Nanobody edits against an EthD family reductase

The surface that the nanobody covered on this EthD family reductase was made up of several helices, neighbouring strands and a loop, with hydrophobic side chains and a few lysines among them. All structures and effects here came from a prediction model, and real binding may differ.

Target sequence: MAKLLVVYDQPTNKEGFDAHYFGTHIPLAEKLPNVKSVQANRVLGVQNSDLNPYLVVQIEFDNMEELNQNMGSPQGKELTADGKNLMEFISKPPTIMIVD

Starting nanobody: QVQLVESGGGLVQAGGSLRLSCAVSGRPEFVQIVGWFRQAPGKEREFVAGINLLLRKTYVADSAKGRFTISRDNAKNSVYLQMDSLKPEDTALYYCAADVGYYSLEVDPAEQYDYWGQGTQVTVSS

This is the structural model for those sequences.
Amino acid sequence: MAKLLVVYDQPTNKEGFDAHYFGTHIPLAEKLPNVKSVQANRVLGVQNSDLNPYLVVQIEFDNMEELNQNMGSPQGKELTADGKNLMEFISKPPTIMIVD
Amino acid sequence: QVQLVESGGGLVQAGGSLRLSCAVSGRPEFVQIVGWFRQAPGKEREFVAGINLLLRKTYVADSAKGRFTISRDNAKNSVYLQMDSLKPEDTALYYCAADVGYYSLEVDPAEQYDYWGQGTQVTVSS
């Protein structure tokens, strides 16, 4: 199992971020050919961190090979290319991790 | 939103060395991949080298392998192309380019790059 874990800090424009992220970005992630799940959870609290997180997103694949194939697919390239459209709503890029 | 400025080009004798710099400004923290491309007159633009900042991995085209090295300096928001053992066929206009898409895997299709510099000329004389 492999997960792409993406953490967004507080947006500079929450309404614009939410409208684009849930209206466009999440649907693009759901188009991935072999994704197991897409989960997005708002952060209700944080402790012992200098981060100011807002949204935690997990995209689950069967394994690393499926992760790489999905992200390299035409749908995956469309998804990653949409990342530039989020730049106007956020002051810093998300933290991205690959976890099991 | 991202600006790129190349420098370090010039005239050099075959066998010599040059170091190209790509200064990244605007919102450099959003850049995921930096690539170097070159274009000789009448030729198509070709990939030379790239660095994927997320994967911390460098790539060099076969024509430049063993001679060119790509690196970065985070403090200066700069990416460098060290070119050694230069040949006349390396003569071209060299461009840096930036991709702001997250988790990109490929570095050589020019079409994936969102931002481009103006280019710096490298001329290698025999």

Residues were numbered sequentially along each chain, not by an antibody scheme. At the start, the binder's CDR1 lay along the target's Met87 and its Ile90 to Pro93 loop, while CDR3 reached the helices and strands. Each candidate was one edit to the running best and was compared with it.

What p.Tyr102Leu did to predicted binding was strengthen it. In CDR3, the tyrosine had rested against the target's His25, Thr80 and Ile96. Leucine lay against Gly83 and Pro94 instead and made a backbone-to-backbone hydrogen bond with Thr80. The binder's Tyr103 gained a hydrogen bond to His25 and contact with Thr80 and Ile96, so the smaller residue probably let its neighbour settle in. This candidate became the running best.

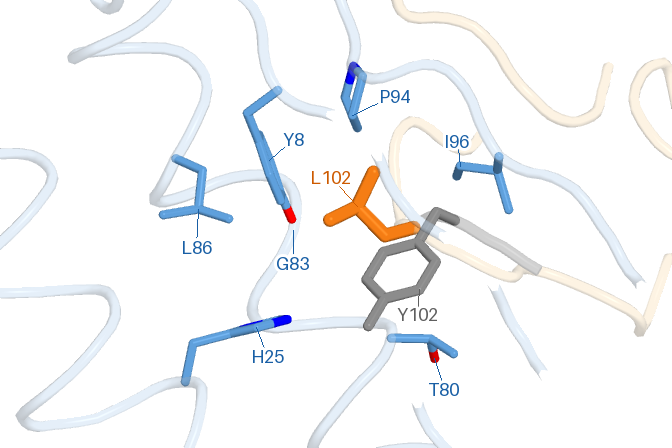
The p.Tyr102Leu site near target His25, Thr80, Gly83 and Pro94, with the old side chain gray, the new one orange and target residues blue, as in the other close-ups. Each close-up shows one of several predicted models, with close polar atoms joined by dashes; the text goes by what most predictions agree on, which may be fewer bonds.

Modelled binding with p.Pro109Glu improved. The CDR3 proline had no lasting contact with the target, whereas glutamate formed a salt bridge with its Lys77. The binder's Leu54 and Leu105 also picked up contacts with the target's Ile96 and Asn68, respectively. The charge pairing was a likely cause, though removing proline may also have relaxed the loop. The edit was carried forward.

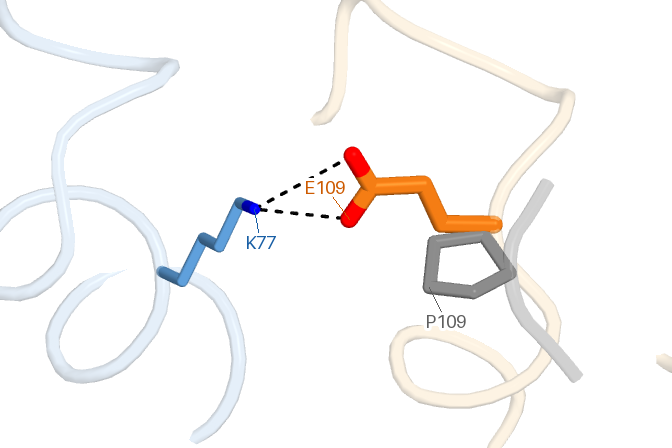
The p.Pro109Glu edit with target Lys77.

Introducing p.Asp114Glu into CDR3 lowered the predicted affinity. Aspartate had by then only been resting against the target's Lys84, and the longer glutamate added a salt bridge to it. The binder's Leu102 gained a hydrogen bond to the target's Thr80, while Tyr103 lost touch with that residue. These contacts did not clearly explain the decline, and aspartate stayed.

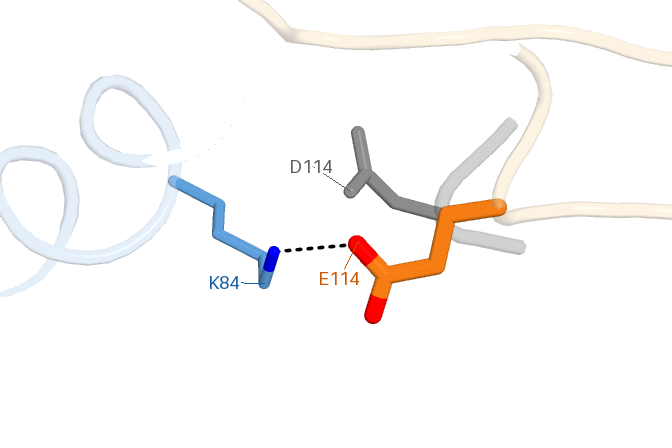
The p.Asp114Glu edit with target Lys84.

In the model, p.Leu105Glu rendered the binder far less sticky toward the target. This CDR3 leucine had covered the target's Asn68 and Met71, and glutamate kept only Asn68. The binder's Tyr103 shifted toward Leu67 and Ile98, losing Val6, Leu79 and its hydrogen bond to His25. A charge probably suited this largely hydrophobic patch poorly, and the edit was dropped.

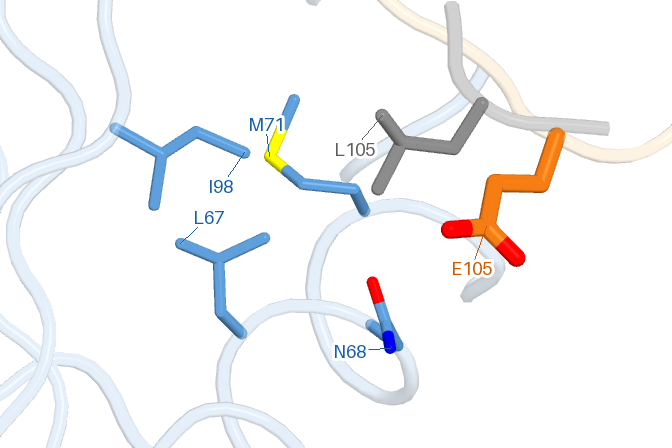
The p.Leu105Glu edit with target Leu67, Asn68, Met71 and Ile98.

The p.Glu29Asp change was about neutral for predicted binding. Both acidic side chains lay against the target's Pro93 from CDR1, so the extra length of glutamate seemed to matter little. The running best was unchanged.

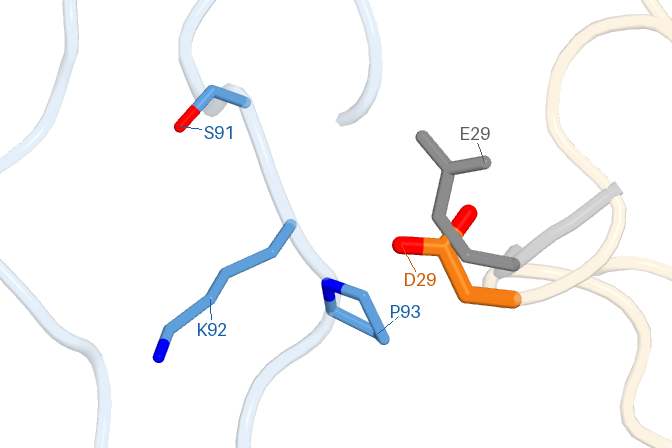
The p.Glu29Asp edit with target Ser91, Lys92 and Pro93.

What p.Arg27Val did to computed binding was weaken it. The CDR1 arginine had hydrogen-bonded to the target backbone at Met87 and Ile90. Valine, short and without a side-chain donor, only grazed Met87, and the binder's Asp114 also came away from the target's Lys84. The lost hydrogen bonding was the likely cost, and arginine was retained.

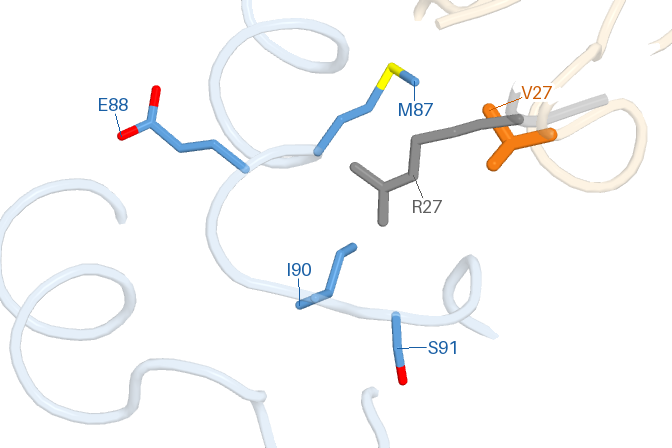
The p.Arg27Val edit with target Met87, Glu88, Ile90 and Ser91.

Predicted binding with p.Tyr103Thr worsened sharply. This CDR3 tyrosine had sat among the target's Leu4, Val6, Met71, Leu79, Thr80 and Ile96 and hydrogen-bonded to His25. Threonine hardly reached Thr80, and the backbone bond from the binder's Leu102 to that residue disappeared too. The ring appeared to anchor the loop in a hydrophobic pocket that threonine could not fill, and tyrosine stayed.

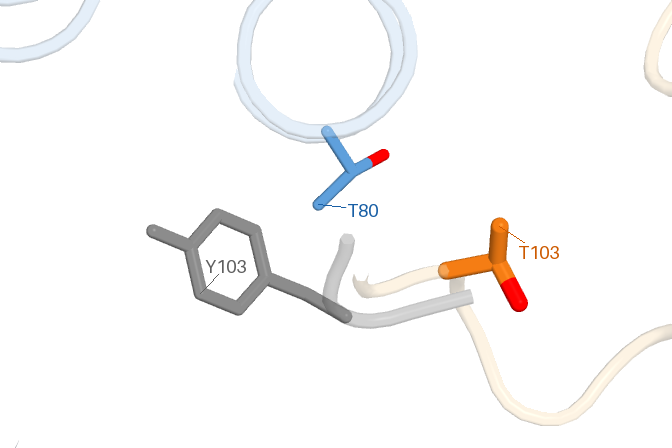
The p.Tyr103Thr edit with target Thr80, the old binder laid onto the new pose.

Introducing p.Leu102Tyr, a return to the starting residue, lowered the expected affinity. Leucine's contacts with the target's Gly83 and Pro94 and its backbone bond to Thr80 were lost. Tyrosine lay against His25, Thr80 and Ile96 and hydrogen-bonded to His25, while the binder's Tyr103 lost its own bond to that histidine and its contact with Val6. The adjacent tyrosines seemed to compete for one site, and leucine was kept.

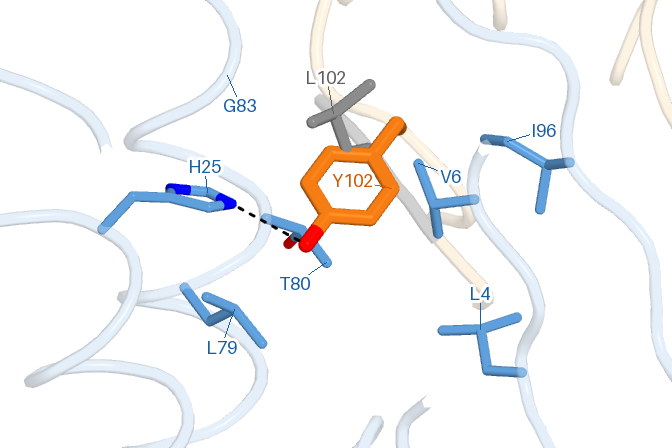
The p.Leu102Tyr edit with target Val6, His25, Thr80, Gly83 and Ile96.

The p.Gly101Thr edit rendered the modelled binder much less sticky. The CDR3 glycine had only brushed the target's Thr80, and threonine pressed against it. The binder's Leu102 lost its backbone bond to Thr80, and Tyr103 lost its His25 hydrogen bond and Leu79 contact. A branched side chain here probably pushed the loop out of place. The candidate was set aside.

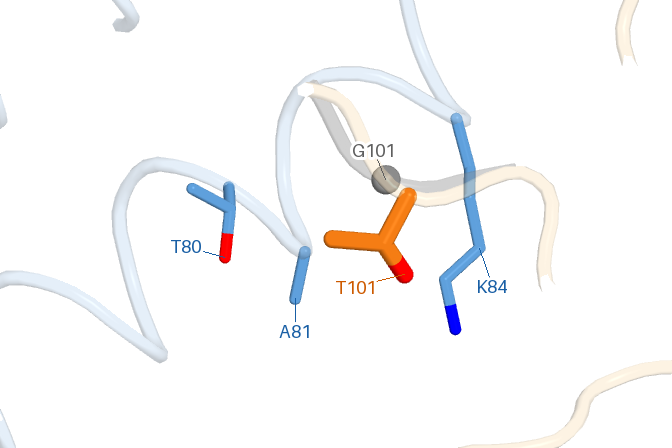
The p.Gly101Thr edit with target Thr80, Ala81 and Lys84.

The p.Gly101Ser change hurt predicted binding, though less than threonine had. Serine also made fuller contact with the target's Thr80 than glycine, but no neighbouring contacts were lost. Together, the two results suggested that the loop needed either the close approach or the backbone freedom that glycine allows, and glycine remained.

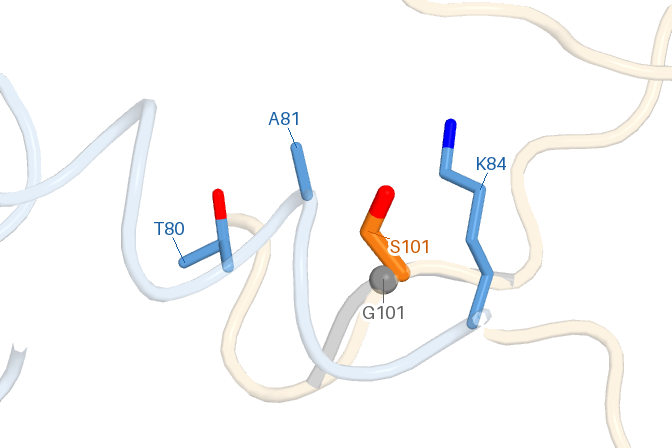
The p.Gly101Ser edit with target Thr80, Ala81 and Lys84.

What p.Leu102Arg did to predicted binding was weaken it greatly. Leucine had fitted against the target's Gly83, Pro94 and Ile96, but with arginine the model could not place the binder reliably, so no new contacts could be read. A long, charged side chain was plausibly unwelcome in such nonpolar surroundings. The edit was discarded.

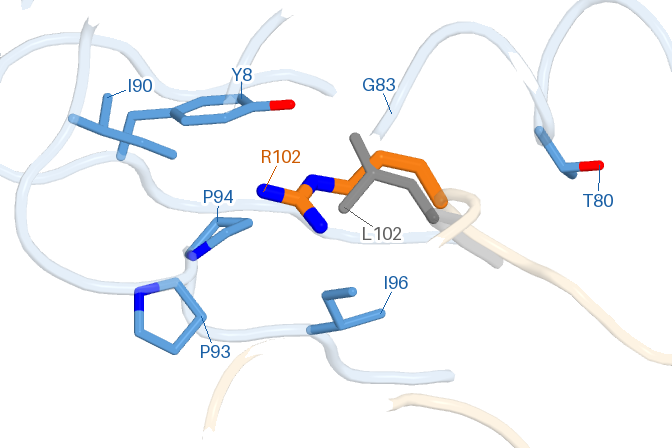
The p.Leu102Arg edit with target Tyr8, Thr80, Gly83, Pro94 and Ile96.

Computed binding with p.Glu29Phe worsened. Phenylalanine lay on the target's Pro93 as glutamate had, with no additional partner. The contacts left the result unexplained, although an acid may simply have suited this spot near the target's Lys92 better than a hydrophobic ring. Glutamate stayed.

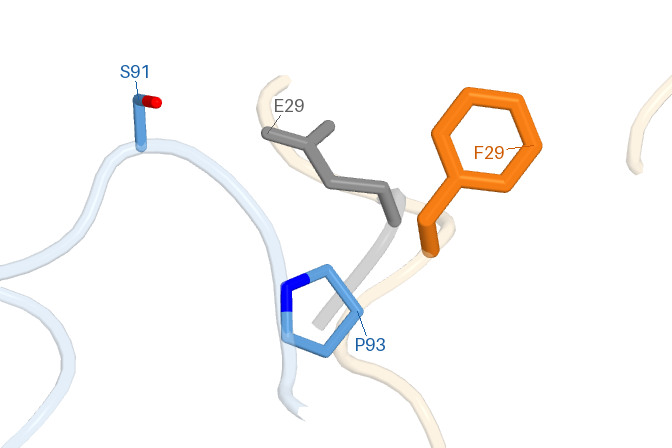
The p.Glu29Phe edit with target Ser91 and Pro93.

Introducing p.Leu102Phe into the binder lowered its predicted affinity. Phenylalanine preserved the backbone bond to the target's Thr80 and the contacts with Gly83 and Pro94, and reached Tyr8 and Leu86. However, it gave up Ile96, and the binder's Tyr103 lost contact with Thr80. As with tyrosine, an aromatic ring may have been too bulky beside Tyr103, and leucine was retained.

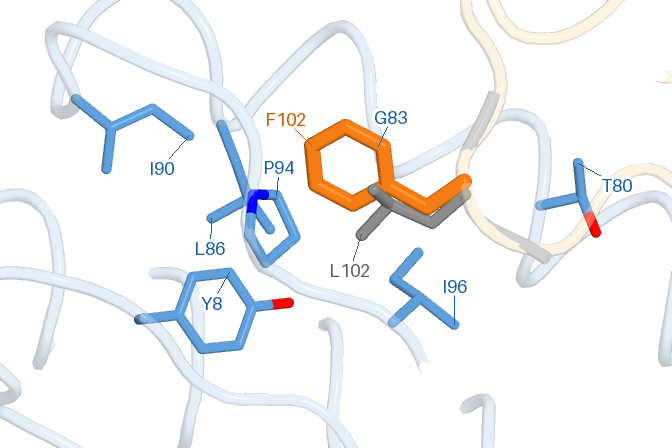
The p.Leu102Phe edit with target Tyr8, Thr80, Gly83, Leu86 and Pro94.

In the prediction, p.Val100Tyr made the binder less sticky toward the target. The CDR3 valine had lain against the target's Lys84 and Met87, and tyrosine added Gly83. The binder's Asp99 gained a salt bridge to Lys84 and Leu102 a hydrogen bond to Thr80, but Tyr103 again parted from Thr80. The larger residue may have nudged the loop, and the edit was not kept.

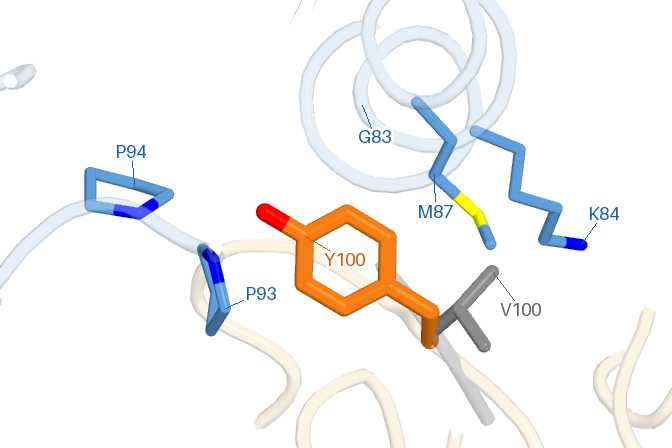
The p.Val100Tyr edit with target Gly83, Lys84 and Met87.

The p.Val34Leu change helped predicted binding. Neither residue at this CDR1 position had a steady contact with the target, and the only interface difference was that the binder's Tyr103 lost the target's Met71. Any benefit was presumably indirect, perhaps through packing inside the nanobody. This candidate became the running best.

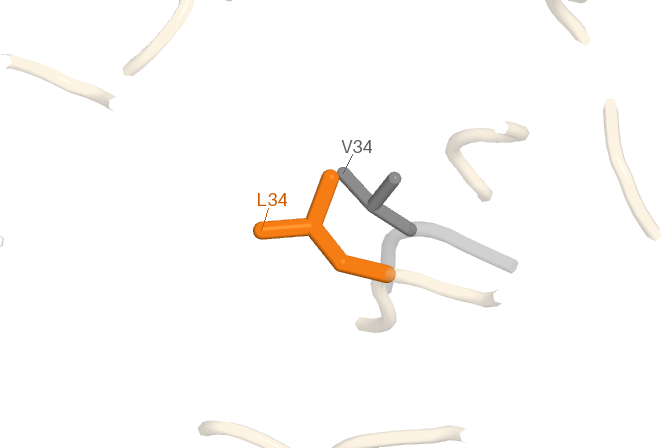
The p.Val34Leu edit, with no target residue near enough to be drawn.

What p.Glu29Asp did to modelled binding on this new background was leave it about as it was. Aspartate again rested on the target's Pro93, as glutamate had, and the binder's Tyr103 regained the target's Met71. The acids still appeared interchangeable, and glutamate remained.

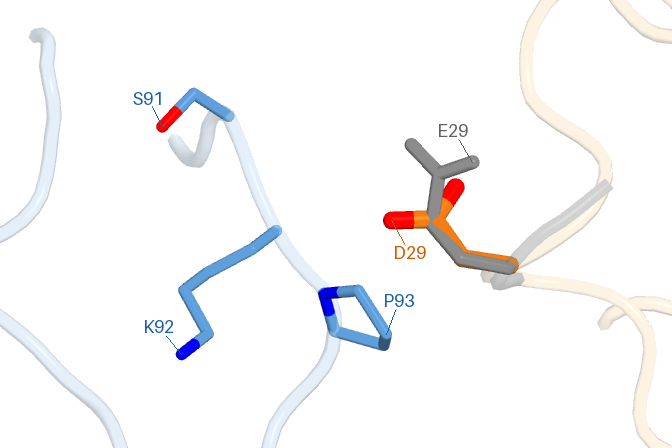
The p.Glu29Asp edit on the Leu34 background, with target Ser91, Lys92 and Pro93.

Predicted binding with p.Ile33Ala improved. Neither isoleucine nor alanine at this CDR1 position made lasting contact with the target. The binder's Tyr103 recovered the target's Met71, while its Glu106 lost a salt bridge to the target's Lys77. The contacts did not settle the cause, though a smaller residue may have given the binding loops room to adjust. The edit was carried forward.

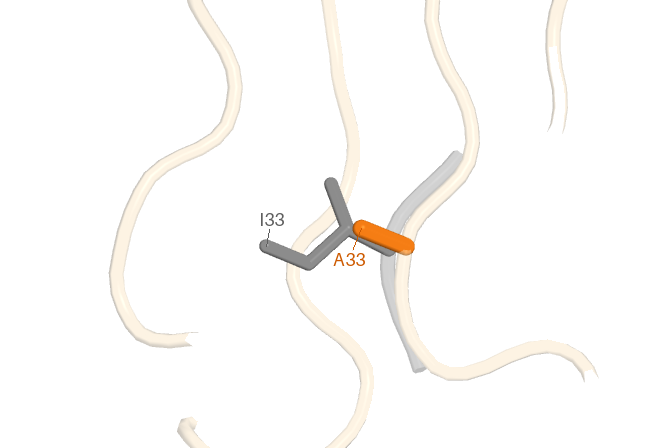
The p.Ile33Ala edit, with no target residue near enough to be drawn.

Introducing p.Ser104Tyr into CDR3 lowered the expected affinity steeply. Both residues only skimmed the target's Thr80, even as the binder's Gln112 reached the target's Lys77 and Asp114 formed a salt bridge with Lys84. These contacts did not account for the drop, but a bulky ring may have strained the loop. Serine stayed.

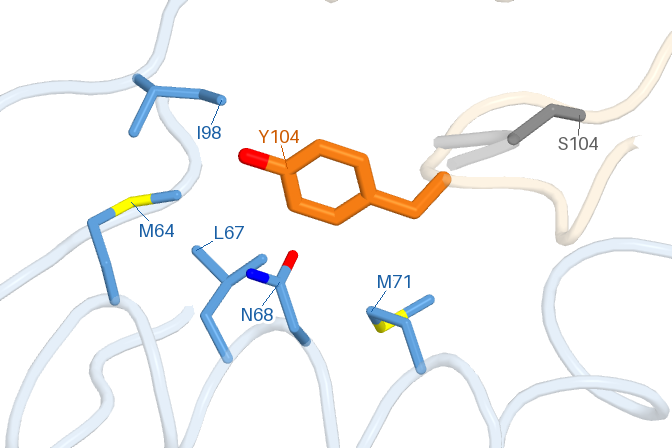
The p.Ser104Tyr edit with target Met64, Leu67, Asn68, Met71 and Ile98.

The best design overall carried p.Ile33Ala, p.Val34Leu, p.Tyr102Leu and p.Pro109Glu. It was predicted to bind far better than the starting nanobody, and its interface was modelled with confidence.

Final nanobody: QVQLVESGGGLVQAGGSLRLSCAVSGRPEFVQALGWFRQAPGKEREFVAGINLLLRKTYVADSAKGRFTISRDNAKNSVYLQMDSLKPEDTALYYCAADVGLYSLEVDEAEQYDYWGQGTQVTVSS

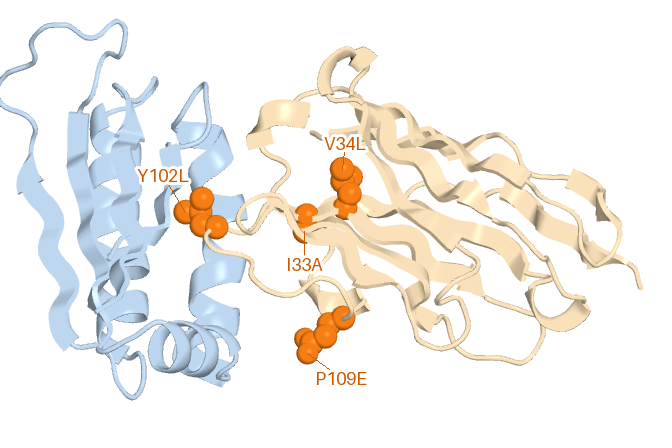
The whole final complex, with the target pale blue, the binder pale orange and the side chains that differ from the start shown as orange spheres.

Against this target, the predictions favored a hydrophobic CDR3 centred on Tyr103, its ring among the target's Leu4, Val6, Met71, Leu79 and Ile96 and hydrogen-bonded to His25. Around it they favored leucine at binder position 102, with its backbone bonded to the target's Thr80, leucine at 105 over Asn68 and Met71, glycine at 101, and the compact Val100 and Ser104. Further out, they favored Glu109 opposite the target's Lys77, aspartate at 114 beside Lys84, Arg27 bonded to the backbone of Met87 and Ile90, and either acid at 29. Ala33 and Leu34 were preferred without steadily touching the target. The binder's Phe30 and Leu54 also supplied hydrophobic contact but were never varied.

The predictions disfavored arginine at 102, glutamate at 105, aromatic rings at 29, 100, 102 or 104, even a small side chain at 101, and cutting Arg27 or Tyr103 down to a short residue. An added contact or salt bridge was not enough on its own, and often came with weaker predicted binding when Tyr103 lost part of its seat.